# Substitutions in a minibinder against a UspA domain-containing protein

The target is a UspA domain-containing protein from Thermodesulfobium, possibly a single domain of it.

Target sequence: MARKKNVFVVLKDTKQNQAKLIKETRNYVATNNIEKVYLLKIIDRSEDLGVFNPEAEEIIVTRAESEISKFMNELGQIDCQVEGIVKIGSYHDRIEELAKKFDPEAIIVQSSKLSGIKRIFLGNTASDVINNAHCPVIVVGS

Starting minibinder: MSERARLLIRFYERAADEASEEGDYRVFRFRRVDPDGRVFFKRLMVDDEGDLYISFWFPEEEER

Structure prediction before any mutation:
Amino acid sequence: MARKKNVFVVLKDTKQNQAKLIKETRNYVATNNIEKVYLLKIIDRSEDLGVFNPEAEEIIVTRAESEISKFMNELGQIDCQVEGIVKIGSYHDRIEELAKKFDPEAIIVQSSKLSGIKRIFLGNTASDVINNAHCPVIVVGS
Amino acid sequence: MSERARLLIRFYERAADEASEEGDYRVFRFRRVDPDGRVFFKRLMVDDEGDLYISFWFPEEEER
Repeated sequence: MARKKNVFVVLKDTKQNQAKLIKETRNYVATNNIEKVYLLKIIDRSEDLGVFNPEAEEIIVTRAESEISKFMNELGQIDCQVEGIVKIGSYHDRIEELAKKFDPEAIIVQSSKLSGIKRIFLGNTASDVINNAHCPVIVVGS
Repeated sequence: MSERARLLIRFYERAADEASEEGDYRVFRFRRVDPDGRVFFKRLMVDDEGDLYISFWFPEEEER
């Protein structure tokens, strides 16, 4: 049975203008007859210095949910299902894990830096996604 | 089951609207309202190592 035709959209930094990412998401959905968009927020957190605290983790998760909800609202009406996903861990591991599960048509990511240091971020985060992806990766400028 | 998982499960058992088990996951479900007043549903899953898988979506609107 064929899976729903879907795309991943990776949200990285809420302080960046997301207008280009929203526009590309709408365009890709319309152009490729996408049935479902997964909005991914991956929290790349270093090991805590103290004792694990579920309440502190819930605060981080709730903030990520709010970021996705705002993106969903700005994305507005599109002719497909939209689902938000929050994961904690490395971008590489979590995106690979989710891609195996959902088999997306493409992964849309936003560059988090300008031309001066874009190679570093593109090399570390986007490069890890590109190098291990079994589907096209679309990089949207900031 | 890790201690991280036990702490997360204990916390979410108090916070969630519903709790269940699906395979190796403990599953927690929430009905939430966003700042614009829209209802959305959240599903939070905890595995034995304390990894979280959180998804949420808006319900489909009824045709009028």

Every structure and every effect on binding described here is a computational prediction, not a measurement.

## Step 1: R43K

Binder R43, in strand 3, has no consistent contact with the target. What happens when lysine takes its place?

Prediction: The variant scores level with the parent sequence, the best design so far, which is kept. K43 also makes no lasting contact, so the interface probably has little use for either side chain.

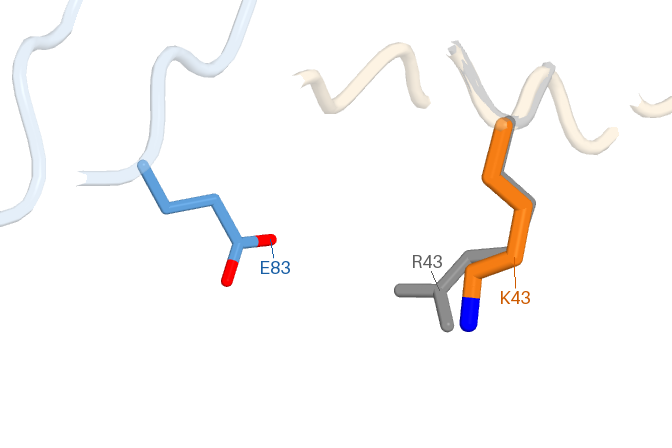
R43K near target E83, with the old side chain in gray, the new one in orange and target residues in blue. In every panel, a dashed line is a polar contact in that particular model; the text goes by what most predictions agree on, which may be fewer bonds.

## Step 2: R43H

Histidine is shorter than the unengaged R43 and usually neutral. Does that matter?

Prediction: The modelled interface is essentially unchanged, and R43 stays. H43 is no more engaged, suggesting that positive charge here is dispensable.

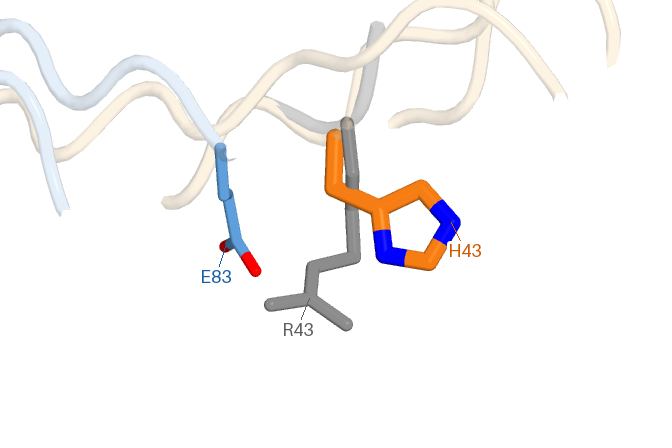
R43H near target E83.

## Step 3: D34R

Binder D34, in strand 2, just grazes target S69 and N73. What does a longer, oppositely charged residue do?

Prediction: There is no appreciable change, so D34 remains. R34 lies against target S69 and hydrogen-bonds to it, but a new contact need not bring a net gain.

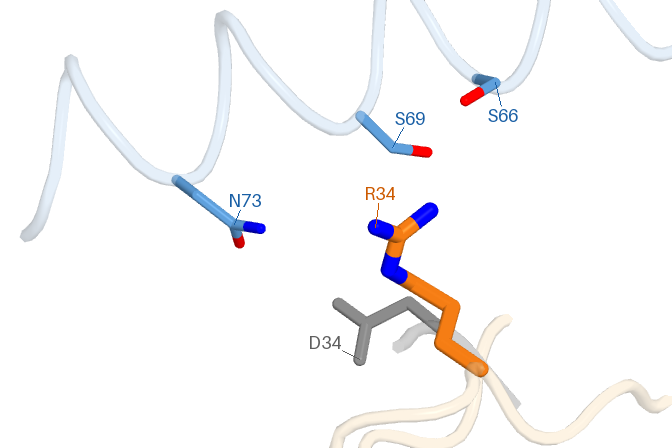
D34R with target S66, S69 and N73.

## Step 4: Y12V

From helix 1, binder Y12 rests against target E58 and hydrogen-bonds to it. How does valine compare?

Prediction: The modelled interface deteriorates, and the substitution is dropped. The variant cannot be placed reliably on the target. Valine lacks both the ring and the hydroxyl, so it presumably cannot cover E58 or bond to it.

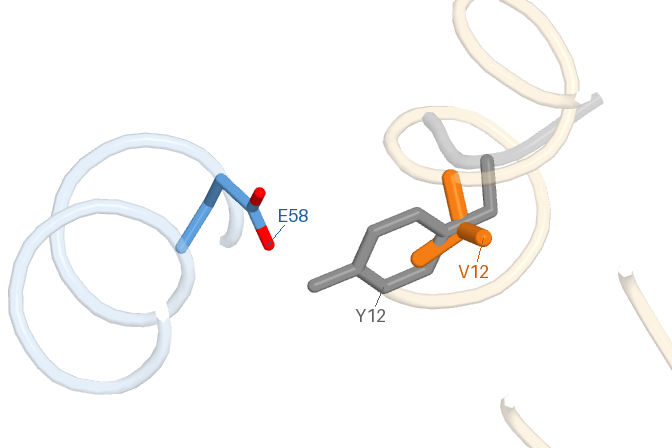
Y12V with target E58, the variant overlaid on the parent's pose.

## Step 5: I54K

Binder I54, in strand 4, contacts target V61 and V86 and pairs with V86 backbone to backbone. What follows from a lysine here?

Prediction: This substitution is predicted to weaken binding and is discarded. The binder's position becomes uncertain. Burying a charge between valines is a likely cost, even with acidic target residues nearby.

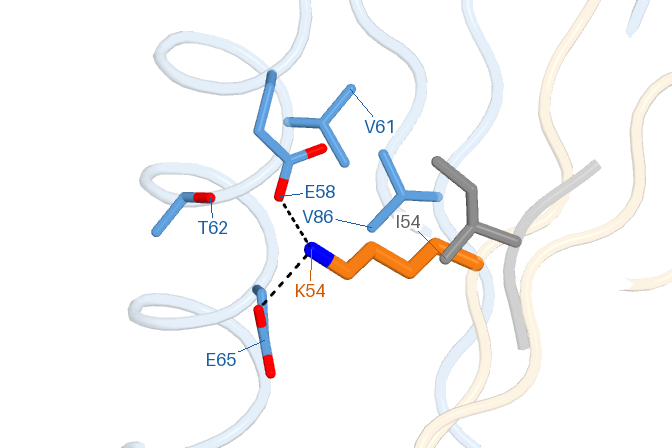
I54K with target E58, V61, T62, E65 and V86.

## Step 6: R4P

Binder R4, early in helix 1, touches target F52 and forms a salt bridge with E57, but also sits near the target's positive R45. How does proline fare?

Prediction: It scores about the same as the parent sequence, which stands. P4 keeps the F52 contact. Losing the salt bridge may be offset by relief from repulsion, and proline is often tolerated in a helix's first turn.

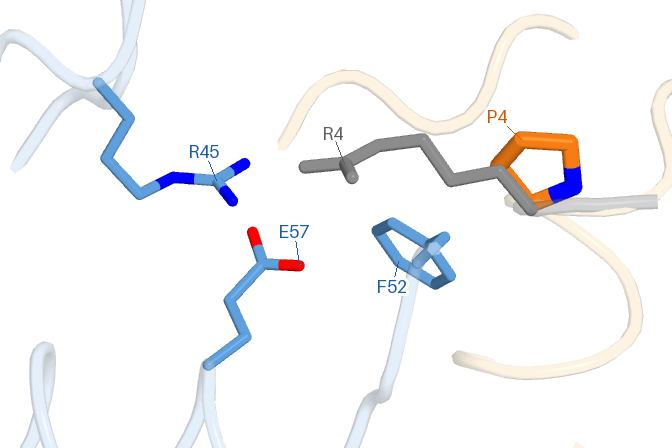
R4P with target R45, F52 and E57.

## Step 7: S55D

In strand 4, binder S55 touches target E83 and hydrogen-bonds to it. What does aspartate bring?

Prediction: The variant scores below the parent sequence and is set aside. No dependable pose emerges. Replacing a hydrogen-bond donor with a carboxylate probably sets up repulsion with E83.

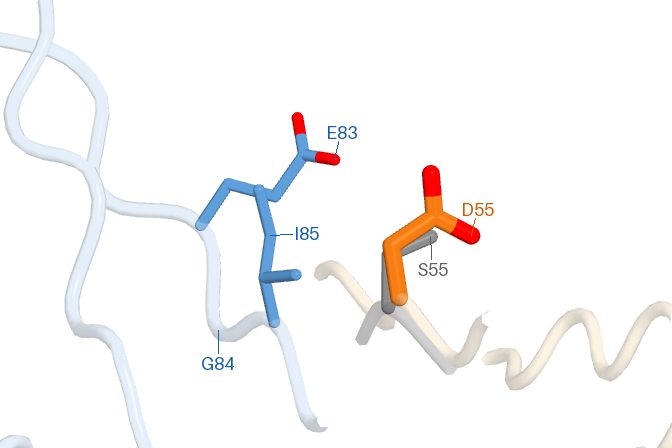
S55D with target E83, G84 and I85.

## Step 8: Y53F

Binder Y53, also in strand 4, lies against target I85, K87, L98 and F102. What is the effect of removing its hydroxyl?

Prediction: The modelled interface improves greatly, and Y53F enters the parent sequence. F53 keeps those neighbours and also reaches target K101. The site is largely nonpolar, and the tyrosine had no hydrogen bond to the target, so phenylalanine plausibly avoids the cost of burying an unpaired polar group.

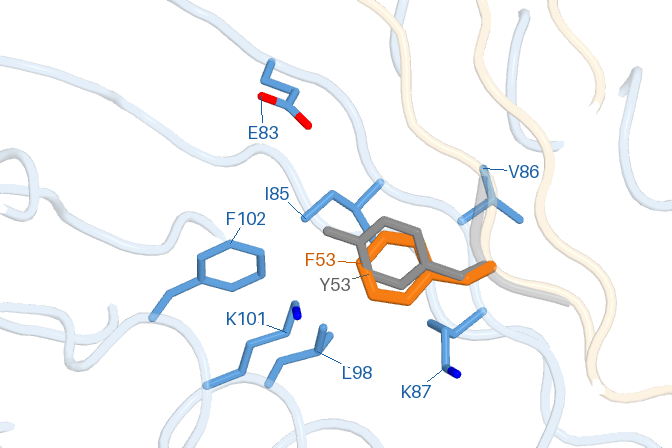
Y53F with target E83, I85, V86, K87, L98, K101 and F102.

## Step 9: K42R

Binder K42, in strand 3, forms salt bridges with target E58 and E65 and leans on E65. Does it matter which basic residue sits here?

Prediction: Arginine is predicted to strengthen binding and is carried forward. R42 keeps both salt bridges, though it no longer leans on E65. Elsewhere, binder L8 gains contact with target E57, and binder R32 pairs with E58, as it did at the start. Arginine's broad guanidinium group may span the glutamates better than lysine's amine.

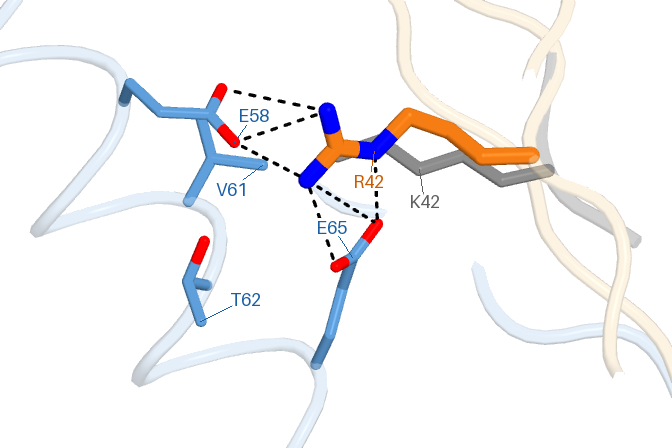
K42R with target E58, V61, T62 and E65.

## Step 10: E61K

Binder E61, in a loop near the C-terminus, only brushes target Q81 and V82. What does reversing its charge do?

Prediction: The modelled interface holds steady, and E61 is retained. K61 finds no regular partner, while binder R4 comes near target R45. Position 61 seems too peripheral for its charge to count.

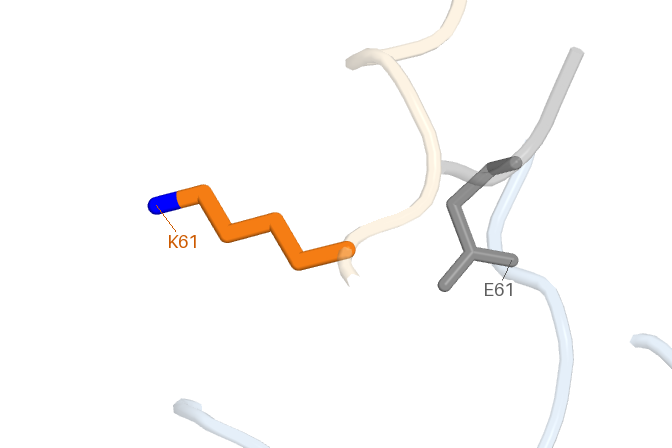
E61K, with the old binder overlaid on the new pose and no target residue near enough to draw.

## Step 11: Y12K

Binder Y12 offers target E58 a ring to rest against and a hydrogen bond. How does a positive charge compare?

Prediction: Lysine scores far below the parent sequence and is not kept. K12 does form a salt bridge with E58, but the close packing there disappears, as does binder L8's contact with target E57. Taken with Y12V, this suggests that the position needs tyrosine's bulk and shape, which charge cannot replace.

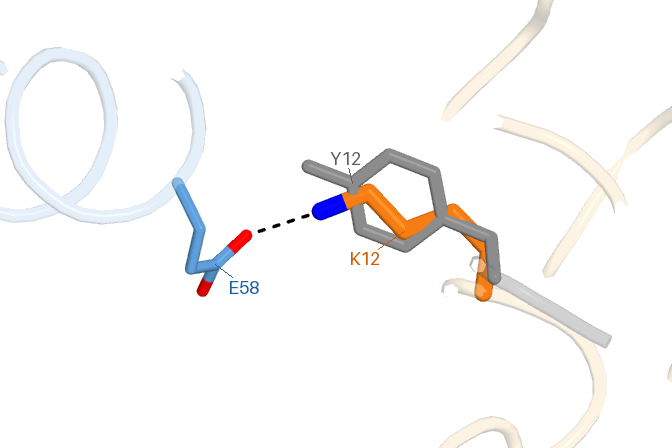
Y12K with target E58.

## Step 12: W57Y

Binder W57, in strand 4, rests on target E83. What changes with a smaller aromatic ring?

Prediction: The variant ties with the parent sequence, so W57 stays. Y57 only skims target V82. Binder R32 switches from target E58 to E65, binder F40 settles against E65, binder F56 loses target M72, and binder R4 nears target R45. These shifts may cancel out.

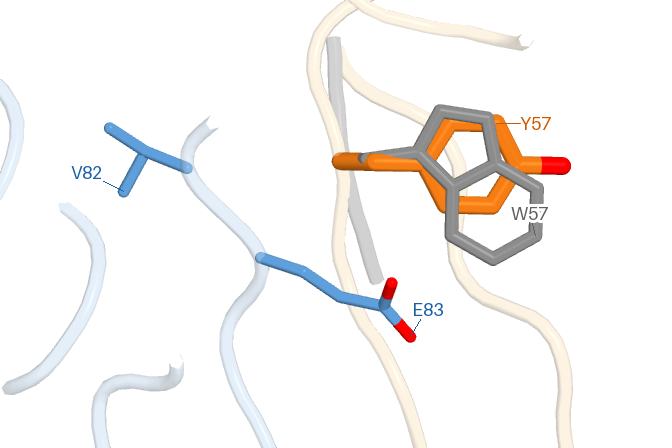
W57Y with target V82 and E83.

## Step 13: R42F

Binder R42 bridges target E58 and E65. What happens with phenylalanine in that space?

Prediction: Binding is predicted to weaken sharply, and R42 stays. The model finds no convincing placement for the variant. Lysine and arginine both pair with these glutamates, whereas a neutral ring would leave their charges less well compensated.

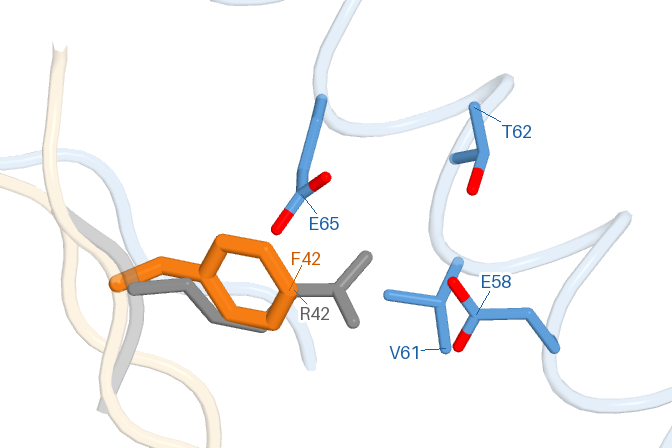
R42F with target E58, V61, T62 and E65, the variant overlaid on the parent's pose.

## Step 14: F56P

Binder F56, in strand 4, nestles against target E65, I68, M72 and G84, and its backbone hydrogen-bonds to that of G84. How does proline behave here?

Prediction: The modelled interface deteriorates severely, and the substitution is rejected. The binding arrangement is left unresolved. Proline removes the aromatic ring, lacks a backbone NH and fits strands poorly, so both packing and strand pairing probably suffer; this step cannot separate the two.

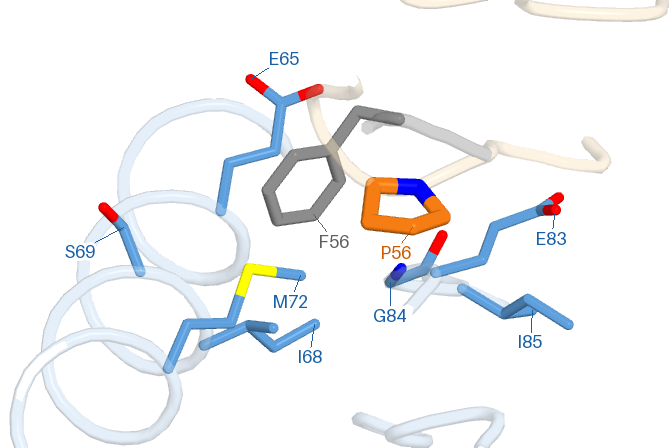
F56P with target E65, I68, S69, M72, E83, G84 and I85, the variant overlaid on the parent's pose.

## Step 15: F11Y

On helix 1, binder F11 covers target P54, E55 and E58. Does an added hydroxyl make a difference?

Prediction: The two designs score alike, and F11 remains. Y11 touches the same residues without adding a hydrogen bond to the target, so the shared ring appears to do the work.

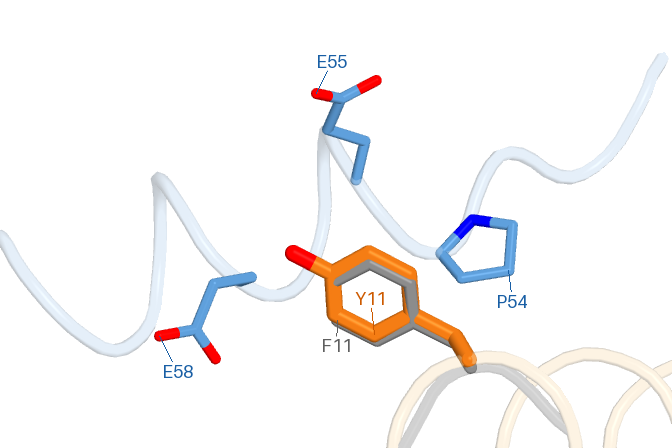
F11Y with target P54, E55 and E58.

## Step 16: E61V

Binder E61 has only glancing contact with target Q81 and V82. What about a small nonpolar residue?

Prediction: Predicted binding hardly moves, and the parent sequence is unchanged. V61 forms no persistent contact, although binder L7 picks up target P54. Like E61K, this points to a permissive position.

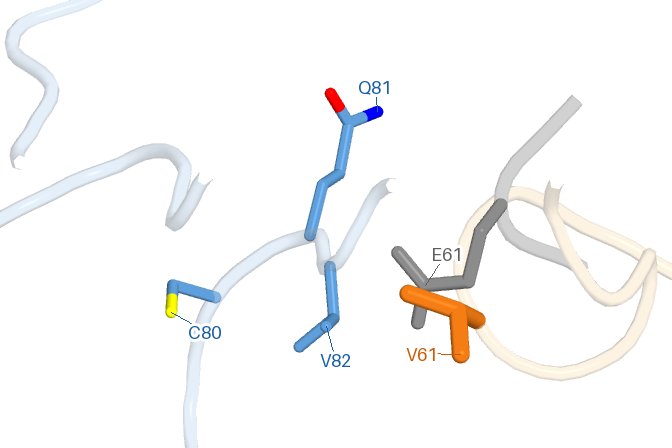
E61V with target C80, Q81 and V82.

## Step 17: R32E

Binder R32, in strand 2, forms a salt bridge with target E58. What comes of making it acidic?

Prediction: The modelled interface neither improves nor deteriorates appreciably, and R32 is kept. E32 does not engage the target. Binder R42 now lies against target E65, and binder R4 against the similarly charged target R45. The lost bridge may be redundant, since binder Y12 and R42 also serve E58.

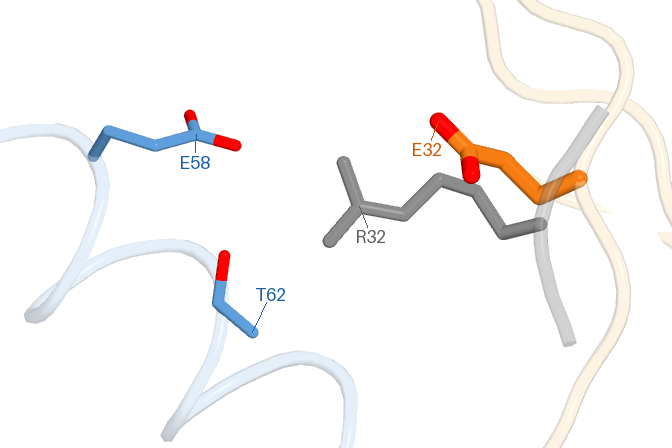
R32E with target E58 and T62.

## Step 18: F40Y

Binder F40, in strand 3, makes only faint contact with target E65. What does a hydroxyl do on this ring?

Prediction: The variant scores above the parent sequence and replaces it. Y40 lies against E65 and hydrogen-bonds to it, while binder L52 gains target E57 and binder F58 gains target S69. Unlike those at positions 11 and 53, this hydroxyl has a partner on the target, which likely explains the benefit.

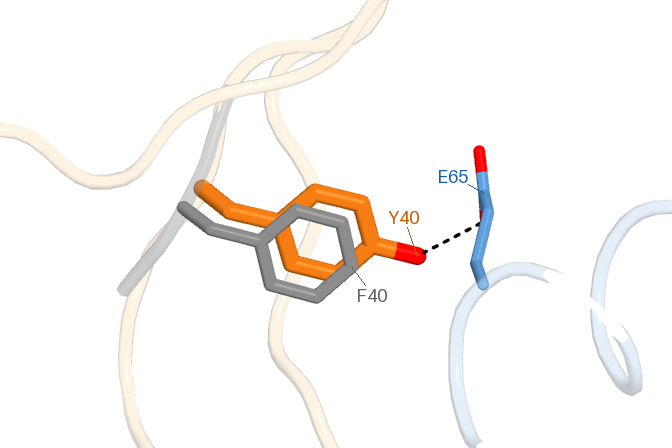
F40Y with target E65.

## Step 19: G50Q

Binder G50, in strand 4, hydrogen-bonds to target R45 through its backbone. What happens when it acquires a side chain?

Prediction: Glutamine is predicted to weaken binding, so G50 stays. Q50 loses the bond to R45. Binder L8, Y40 and F58 also lose their packing against target E57, E65 and S69, respectively, though binder E60 gains a hydrogen bond to target Q81. Glycine may permit a backbone shape that glutamine adopts less easily.

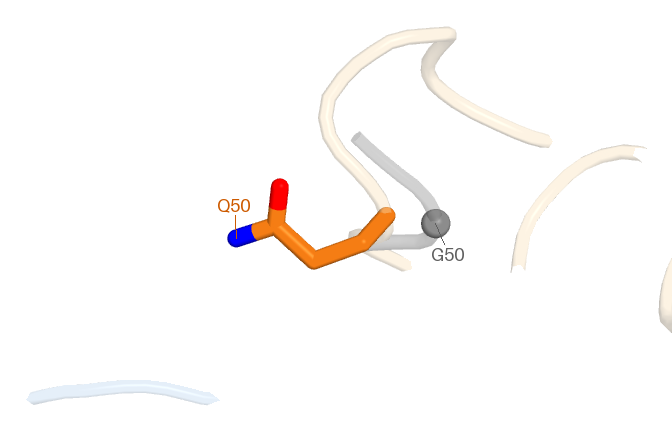
G50Q, with no target residue near enough to draw.

## The resulting design

The best design carries F40Y+K42R+Y53F. It scores far above the starting sequence, and its interface is modelled with confidence.

Final minibinder: MSERARLLIRFYERAADEASEEGDYRVFRFRRVDPDGRVYFRRLMVDDEGDLFISFWFPEEEER

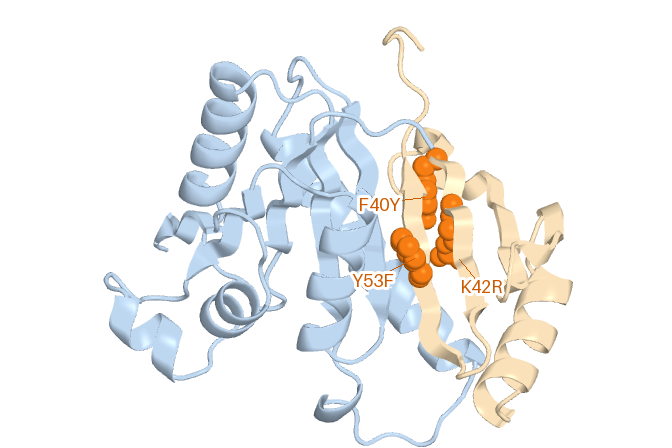
The final complex, with the target in pale blue, the binder in pale orange and side chains that differ from the start as orange spheres.

## What this target wants from a binder

The predictions favor a binder strand that pairs with the target's own, with binder L52, I54 and F56 making backbone hydrogen bonds to target I88, V86 and G84. Its inward-fitting side chains are best kept nonpolar: phenylalanine at 53 against target I85, L98 and F102, isoleucine at 54 against V61 and V86, and phenylalanine at 56 against I68 and M72. Glycine is preferred to glutamine at 50, where the backbone meets target R45.

The target's helical glutamates, E58 and E65, call for polar partners. The favored set is binder R42 bridging both, Y12 against E58 and Y40 against E65. Either phenylalanine or tyrosine serves at binder position 11, while positions 4, 32, 34, 43, 57 and 61 tolerate the substitutions tried without benefiting from them.

The predictions disfavor an unpaired hydroxyl at binder position 53, lysine at 54, aspartate at 55 beside target E83, proline at 56, phenylalanine at 42, and valine or lysine at 12. They reward side chains that match their surroundings in both shape and chemistry, and a new hydrogen bond or salt bridge alone does not guarantee a gain.